Designing a minibinder against a LexA DNA-binding domain

A binder for this site had to solve two chemical problems at once. Part of the surface was rich in arginine and lysine, whose charges are costly to bury without partners, while nearby lay aromatic and aliphatic side chains and a loop containing proline and glycine. The target was a Bacillaceae protein containing a LexA repressor DNA-binding domain, and the binder was an 83-residue helical miniprotein. Every structure and binding outcome described here was computed, and none was measured.

Target sequence: MFYYEEEHISRADRMKKQEEEIYTIIKDFIMKNKYSPSILEITKKSSVASKSTVFAYMHRLKNKGLIDWKPGTPRSISLTTLTEKAQ

Starting binder sequence: SEEEEEEEIHDKLEKEISYEIYQIYENYVNPKSSSMSPKDNIKEIDKLIKKLEKEVKNLDFKEEYELYISILKELKELFKELL

Folding the sequences together gives this model.
């Protein structure tokens, strides 16, 4: 992360980086623990300070087909990439 | 730096909107924590969608407002199933 001292990082680039961070947190949590993180657990590990912002990024990831979950069901996030069958 | 000021204003608005959306989601997940009925939540969702549709005029932030509208529409369908 040695490029972060550049003054102009567009809003879109910042959001893309945070979205990728949220995905990585979710993926690493599932691979380590063998169950889904809660929104609170994702938030605590992330650079974004609120569950509501994490929730918005989760929807961006779902729209891209990278994750899914069952609304109203805690700890129900799954990795949905069709070409990667994780163990 | 006018763009940086506009982004800060938009970031503040986005945080407010995402907070409202998340509170509506919490009403679905934890219904006993709220006095709002499914019908009350649907009315609140409709109000928020109308507010966001007025804000979509800003082309620099259009995708973000459209995302929030799509989330609200999904939440609306969840509450409708409880009717």
């Amino acid at each position: 992360m040695f490029y972060y001292e550049e003054e102009h990082i567009s809003r879109a680039d910042r959001m893309k980086k945070q979205e990728e961070e949220i995905y990585t947190i979710i993926k690493d949590f599932i691979m380590k623990n063998k169950y889904s993180p809660s929104i609170l657990e994702i938030t605590k590990k992330s650079s974004v300070a609120s569950k509501s912002t994490v929730f918005a990024y989760m929807h961006r990831l779902k729209n891209k087909g990278l994750i899914d979950w069952k609304p109203g069901t805690p700890r129900s996030i799954s990795l949905t990439t069709l070409t990667e069958k994780a163990q | 730096s006018e763009e940086e000021e506009e982004e800060e204003i938009h970031d503040k608005l986005e945080k407010e909107i995402s907070y409202e959306i998340y509170q509506i989601y919490e009403n679905y997940v934890n219904p006993k924590s709220s006095s709002m009925s499914p019908k009350d939540n649907i009315k609140e969702i409709d109000k928020l969608i109308k507010k966001l549709e007025k804000e979509v005029k800003n082309l620099d932030f259009k995708e973000e407002y459209e995302l929030y509208i799509s989330i609200l529409k999904e939440l609306k369908e969840l509450f409708k199933e409880l009717l």

The starting binder met the target mainly with its first and third helices. Each round applied one or more edits to the parent, meaning the best design so far, and compared the result with it.

1. Leucine in place of Glu3, aspartate in place of Glu14, arginine in place of Tyr19 and aspartate in place of Glu64 together outperformed the starting binder in silico. Position 3 made no lasting contact in either form, position 19 only grazed target Ser52, and Asp14 kept the salt bridge to target Arg11. In the third helix, Asp64 gave up packing on target Met15 but paired with Arg60 as well as Arg11, while binder Leu67 gained contact with target His59. Better charge pairing may have helped, although no edit was isolated. All four were carried forward.

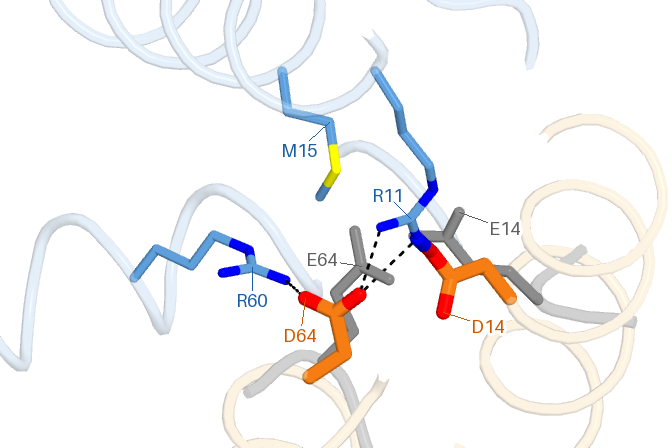
Aspartates in place of binder Glu64 and Glu14 near target Arg11, Met15 and Arg60, with old side chains gray, new ones orange and target residues blue. Only one of the repeated predictions is pictured each time, with dashes for its possible hydrogen bonds; only those that persist from model to model count as bonds in the text.

2. Serine in place of Tyr22, with methionine in place of Leu67, was predicted to weaken binding greatly. In the parent, the Tyr22 ring lay against target Ile39, Lys51, Ser52 and Phe55, and Leu67 against His59 and Arg60. The variant could not be placed reliably on the target. Serine is far too small to fill the space of a ring, a plausible cause, though the methionine may have contributed.

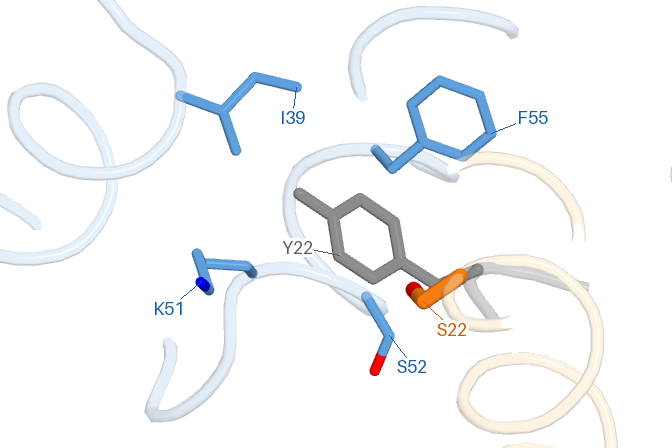
Serine in place of binder Tyr22, overlaid on the parent's pose beside target Ile39, Lys51, Ser52 and Phe55.

3. Phenylalanine in place of Tyr25 scored far below the parent. This first-helix tyrosine had packed against target Phe55, and without its hydroxyl no dependable binding mode emerged. Since the ring was retained, that packing did not explain the loss; the hydroxyl itself appeared to matter.

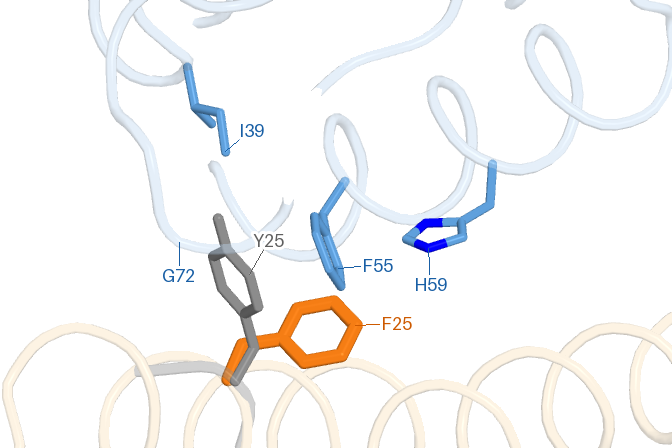
Phenylalanine in place of binder Tyr25, overlaid on the parent's pose with target Ile39, Phe55, His59 and Gly72.

4. Aspartate in place of Glu4, tyrosine in place of Glu7, alanine in place of Ser18 and histidine in place of Tyr28 gave a much poorer predicted binder. Glu4 had made no persistent contact, but Glu7 had rested against target Arg11, Ser18 against Ser52, and Tyr28 against Gly72. The variant's position on the target was uncertain, and with changes spread along the first helix, no single one could be blamed.

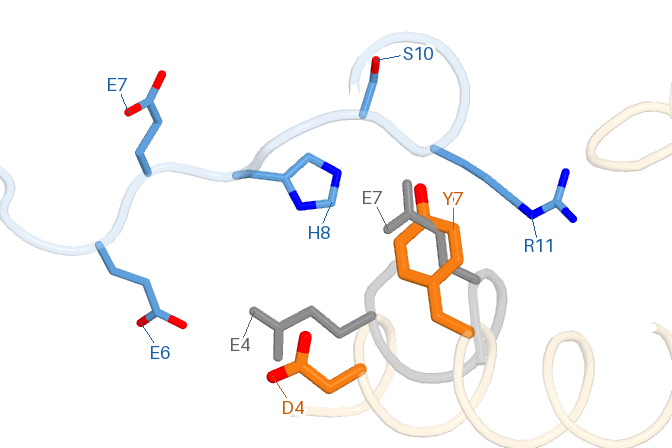
Tyrosine in place of binder Glu7 and aspartate in place of Glu4, with target Glu6, Glu7, His8, Ser10 and Arg11.

5. With glutamine in place of Ile21, the design underperformed badly in silico. Ile21 had joined binder Tyr22 and Tyr25 around target Phe55, and the variant yielded no trustworthy complex. An amide gives up favorable hydrogen bonds to water when buried against an aromatic ring, so this position probably needed a nonpolar side chain.

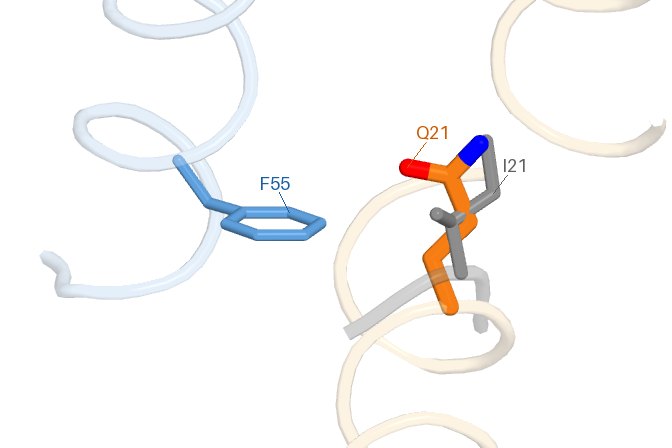
Glutamine in place of binder Ile21, overlaid on the parent's pose next to target Phe55.

6. Lysine in place of Glu7, aspartate in place of Ser18, histidine in place of Leu67 and glycine in place of Leu78 were together predicted to weaken binding sharply. No reliable pose remained. The lysine brought positive charge toward target Arg11, the aspartate put a charge by Ser52, the histidine made the contact with His59 and Arg60 more polar, and the glycine removed the side chain covering Pro71. Glycine also destabilizes helices. Any of these could have contributed.

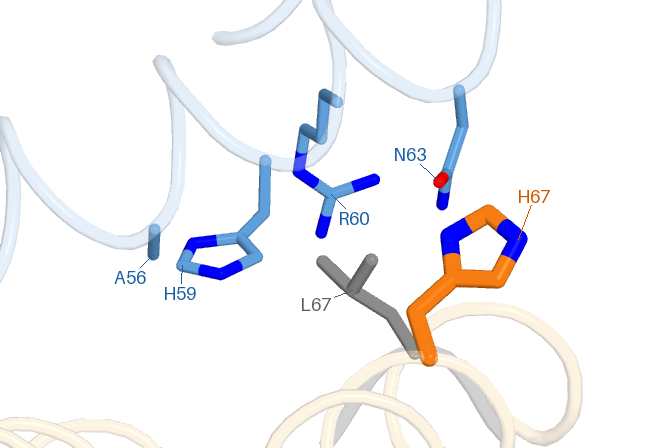
Histidine in place of binder Leu67, overlaid on the parent's pose among target Ala56, His59, Arg60 and Asn63.

7. Phenylalanine in place of His10, with glutamate in place of Asp14, scored above the parent. Phe10 packed on target Arg11 as the histidine had, and Phe61, in a binder loop, also came into contact with that arginine. The restored Glu14, one methylene longer than aspartate, formed salt bridges with both target Arg11 and Arg60. Either the added reach or the less polar ring could have helped, and both edits entered the parent.

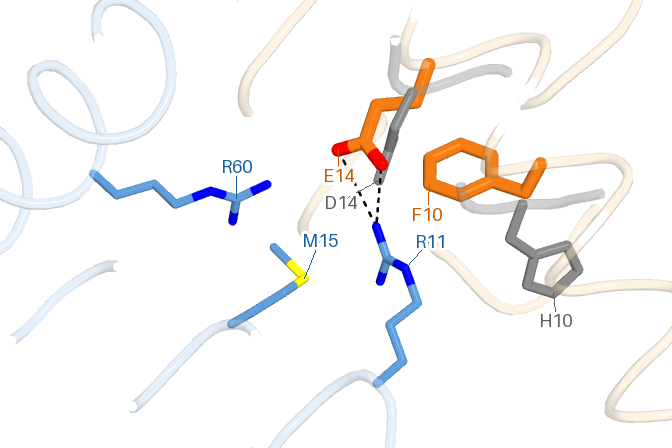
Glutamate in place of binder Asp14 and phenylalanine in place of His10, with target Arg11, Met15 and Arg60.

8. Asparagine in place of Ser18 made a better predicted binder and was retained. Both side chains packed against target Ser52, so no new partner accounted for the gain. The larger amide may simply have fitted this small polar patch more closely.

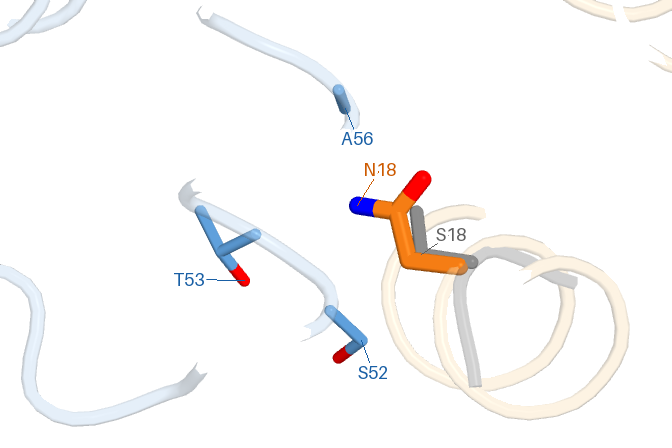
Asparagine in place of binder Ser18, beside target Ser52, Thr53 and Ala56.

9. Tyrosine in place of Glu7, this time alone, underperformed the parent in silico. The glutamate had only brushed target Arg11, and the tyrosine found no stable partner. Binder Asp11, one helical turn away, also lost its salt bridge to Arg11. A peripheral acid may therefore have helped hold the arginine within the charged network.

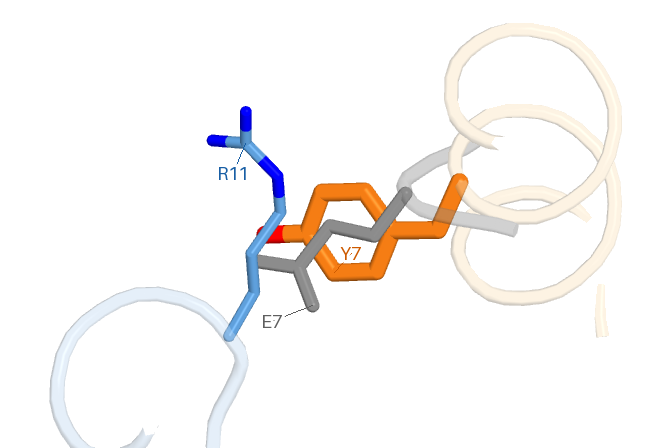
Tyrosine in place of binder Glu7, near target Arg11.

10. Threonine in place of Asn41, with phenylalanine in place of Leu67, was predicted to strengthen binding. Position 41, in the second helix, had no regular target contact before or after. Phe67 packed on target His59 and Arg60 as leucine had, but offered a flat face suited to imidazole and guanidinium groups. Binder Phe61 lost touch with target Arg11, whereas Tyr25 gained packing on Pro71 and a hydrogen bond to the Gly72 backbone, suggesting a role for the hydroxyl removed in round 3. Both edits were kept, their separate effects unresolved.

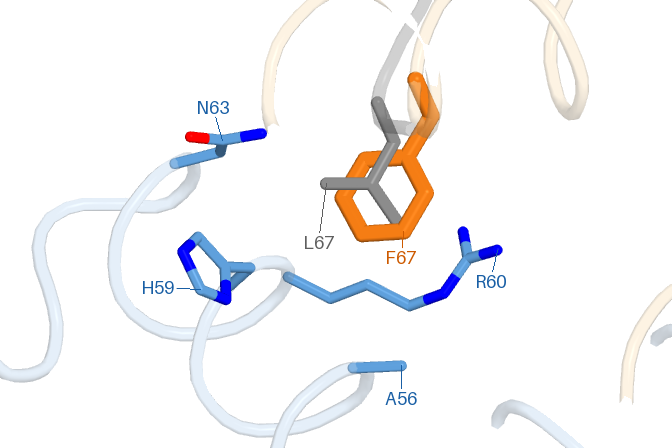
Phenylalanine in place of binder Leu67, among target Ala56, His59, Arg60 and Asn63.

11. Isoleucine in place of Phe67 scored below the parent. It still touched target Arg60 but no longer packed on His59. Elsewhere, binder Tyr22 regained contact with target Ile39, and Phe61 with Arg11, without making up the difference. The shorter, branched side chain seemed unable to span the patch that both leucine and phenylalanine had covered.

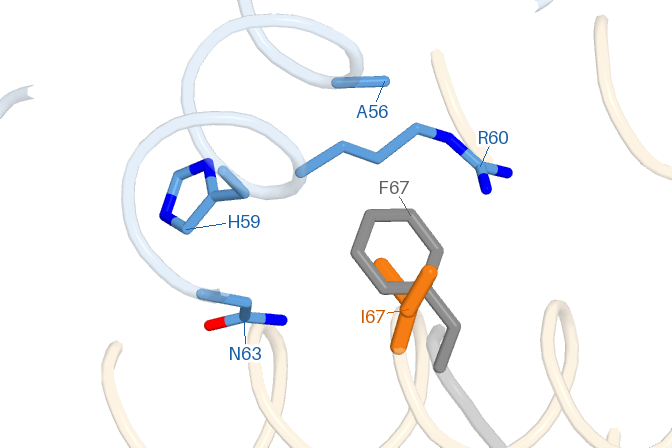
Isoleucine in place of binder Phe67, with target Ala56, His59, Arg60 and Asn63.

12. Tryptophan in place of Tyr22 scored about level with the parent. The indole kept the contacts with target Lys51, Ser52 and Phe55 and extended to Ile39. The site evidently had room for a larger ring, but the extra contact brought no clear predicted benefit, and tyrosine stayed.

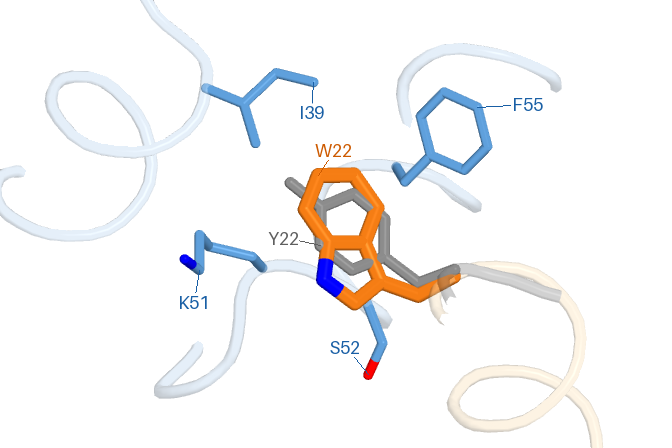
Tryptophan in place of binder Tyr22, beside target Ile39, Lys51, Ser52 and Phe55.

13. Lysine in place of Glu7, leucine in place of Asp11, valine in place of Arg19 and arginine in place of Glu74 produced a far poorer predicted binder. In the parent, Glu7 lay against target Arg11, Asp11 paired with Arg11 and Arg14, and Glu74 paired with Lys62, while Arg19 scarcely met Ser52. No credible complex was obtained. Removing these acids and adding positive charge opposite a basic surface was the likely cause, although the edits could not be separated.

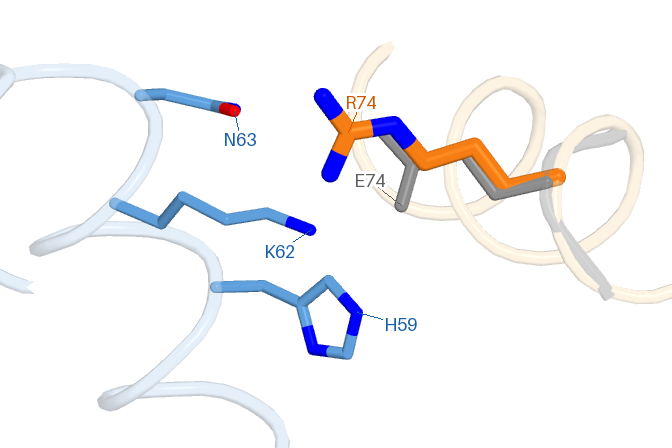
Arginine in place of binder Glu74, overlaid on the parent's pose near target His59, Lys62 and Asn63.

14. Lysine in place of Glu14, with arginine in place of Glu74, fell far below the parent in silico. Glu14 had bridged target Arg11 and Arg60, and Glu74, in the third helix, had paired with Lys62. The variant had no well-defined pose, as might be expected when attraction turns to repulsion at both sites. Neither reversal was tested alone.

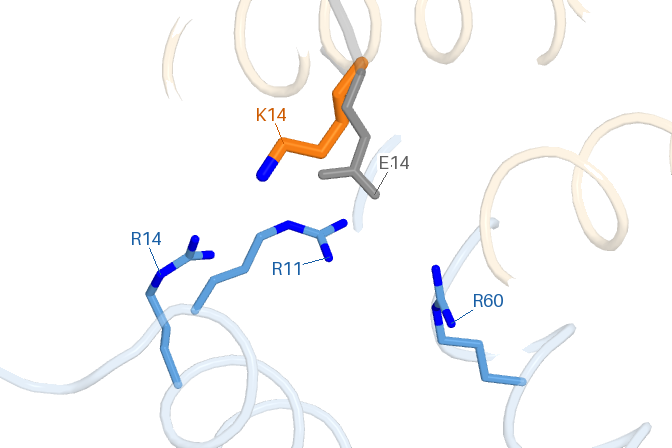
Lysine in place of binder Glu14, overlaid on the parent's pose with target Arg11, Arg14 and Arg60.

15. Leucine in place of Glu14, with glutamine in place of Arg19, was predicted to weaken binding. Leu14 could form no salt bridges and made only glancing contact with target Arg11, while position 19 remained at the fringe of Ser52. The missing carboxylate was thus the more probable cause. The setback was smaller than in round 14, consistent with removing charge costing less than reversing it, though the accompanying edits differed.

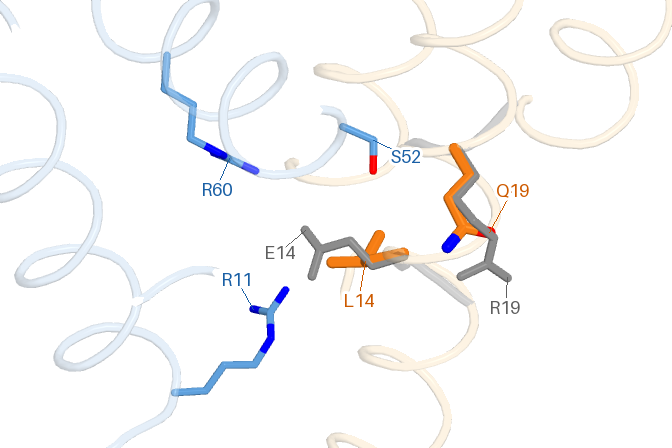
Leucine in place of binder Glu14 and glutamine in place of Arg19, with target Arg11, Ser52 and Arg60.

16. Aspartate in place of Glu7, with valine in place of Arg19, left predicted binding essentially unchanged. Asp7 preserved both the negative charge and the packing on target Arg11, and Val19, like the arginine, hardly reached Ser52. This tolerance suggested that the valine had not driven the loss in round 13. The parent was retained.

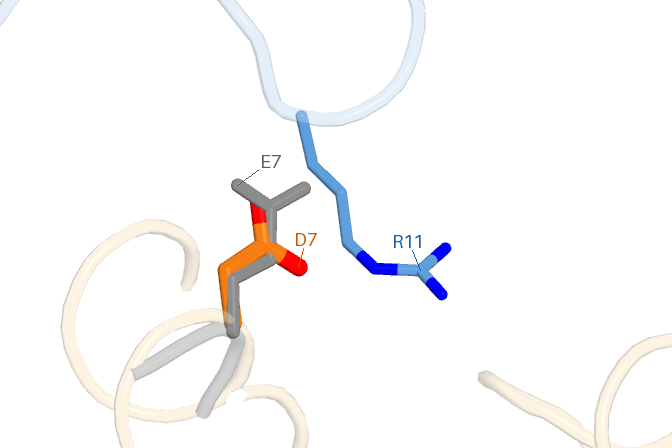
Aspartate in place of binder Glu7, next to target Arg11.

The best design was therefore that of round 10, a far better predicted binder than the starting sequence, with a confidently modelled interface. It differed from the start by Leu3, Phe10, Asn18, Arg19, Thr41, Asp64 and Phe67.

Final binder sequence: SELEEEEEIFDKLEKEINREIYQIYENYVNPKSSSMSPKDTIKEIDKLIKKLEKEVKNLDFKEDYEFYISILKELKELFKELL

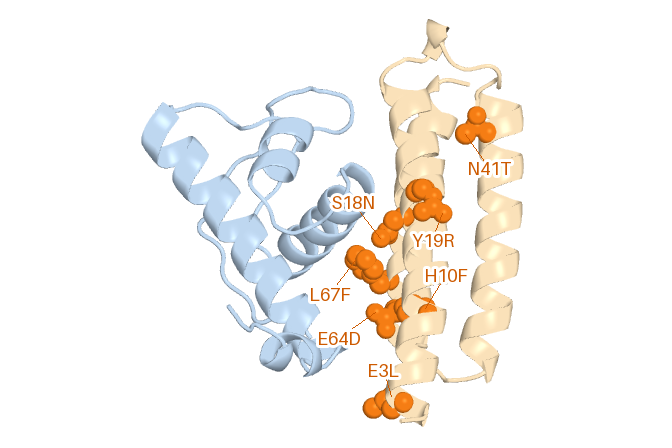
The final complex, with the target pale blue, the binder pale orange and side chains that differ from the start as orange spheres.

Overall, the predictions favored acidic side chains opposite the target's basic residues: binder Asp11 facing Arg11 and Arg14, Glu14 and Asp64 facing Arg11 and Arg60, and Glu74 facing Lys62. Either acid served at position 7, beside target Arg11, on which binder Phe10 also packed.

Around target Phe55, they favored nonpolar isoleucine at binder position 21, a large aromatic ring at 22, and tyrosine at 25, where it could hydrogen-bond to the target's Gly72 backbone. Asparagine at binder position 18 suited target Ser52, and phenylalanine at 67 suited His59 and Arg60. Binder Tyr28, Ile71 and Leu78 completed the modelled packing on target Gly72, His59 and Pro71, respectively, but were never varied alone, while position 19 appeared permissive.

The predictions disfavored variants that replaced the interface acids with basic or hydrophobic residues, put a polar amide at 21 or a small residue at 22, removed the hydroxyl at 25, or used isoleucine at 67.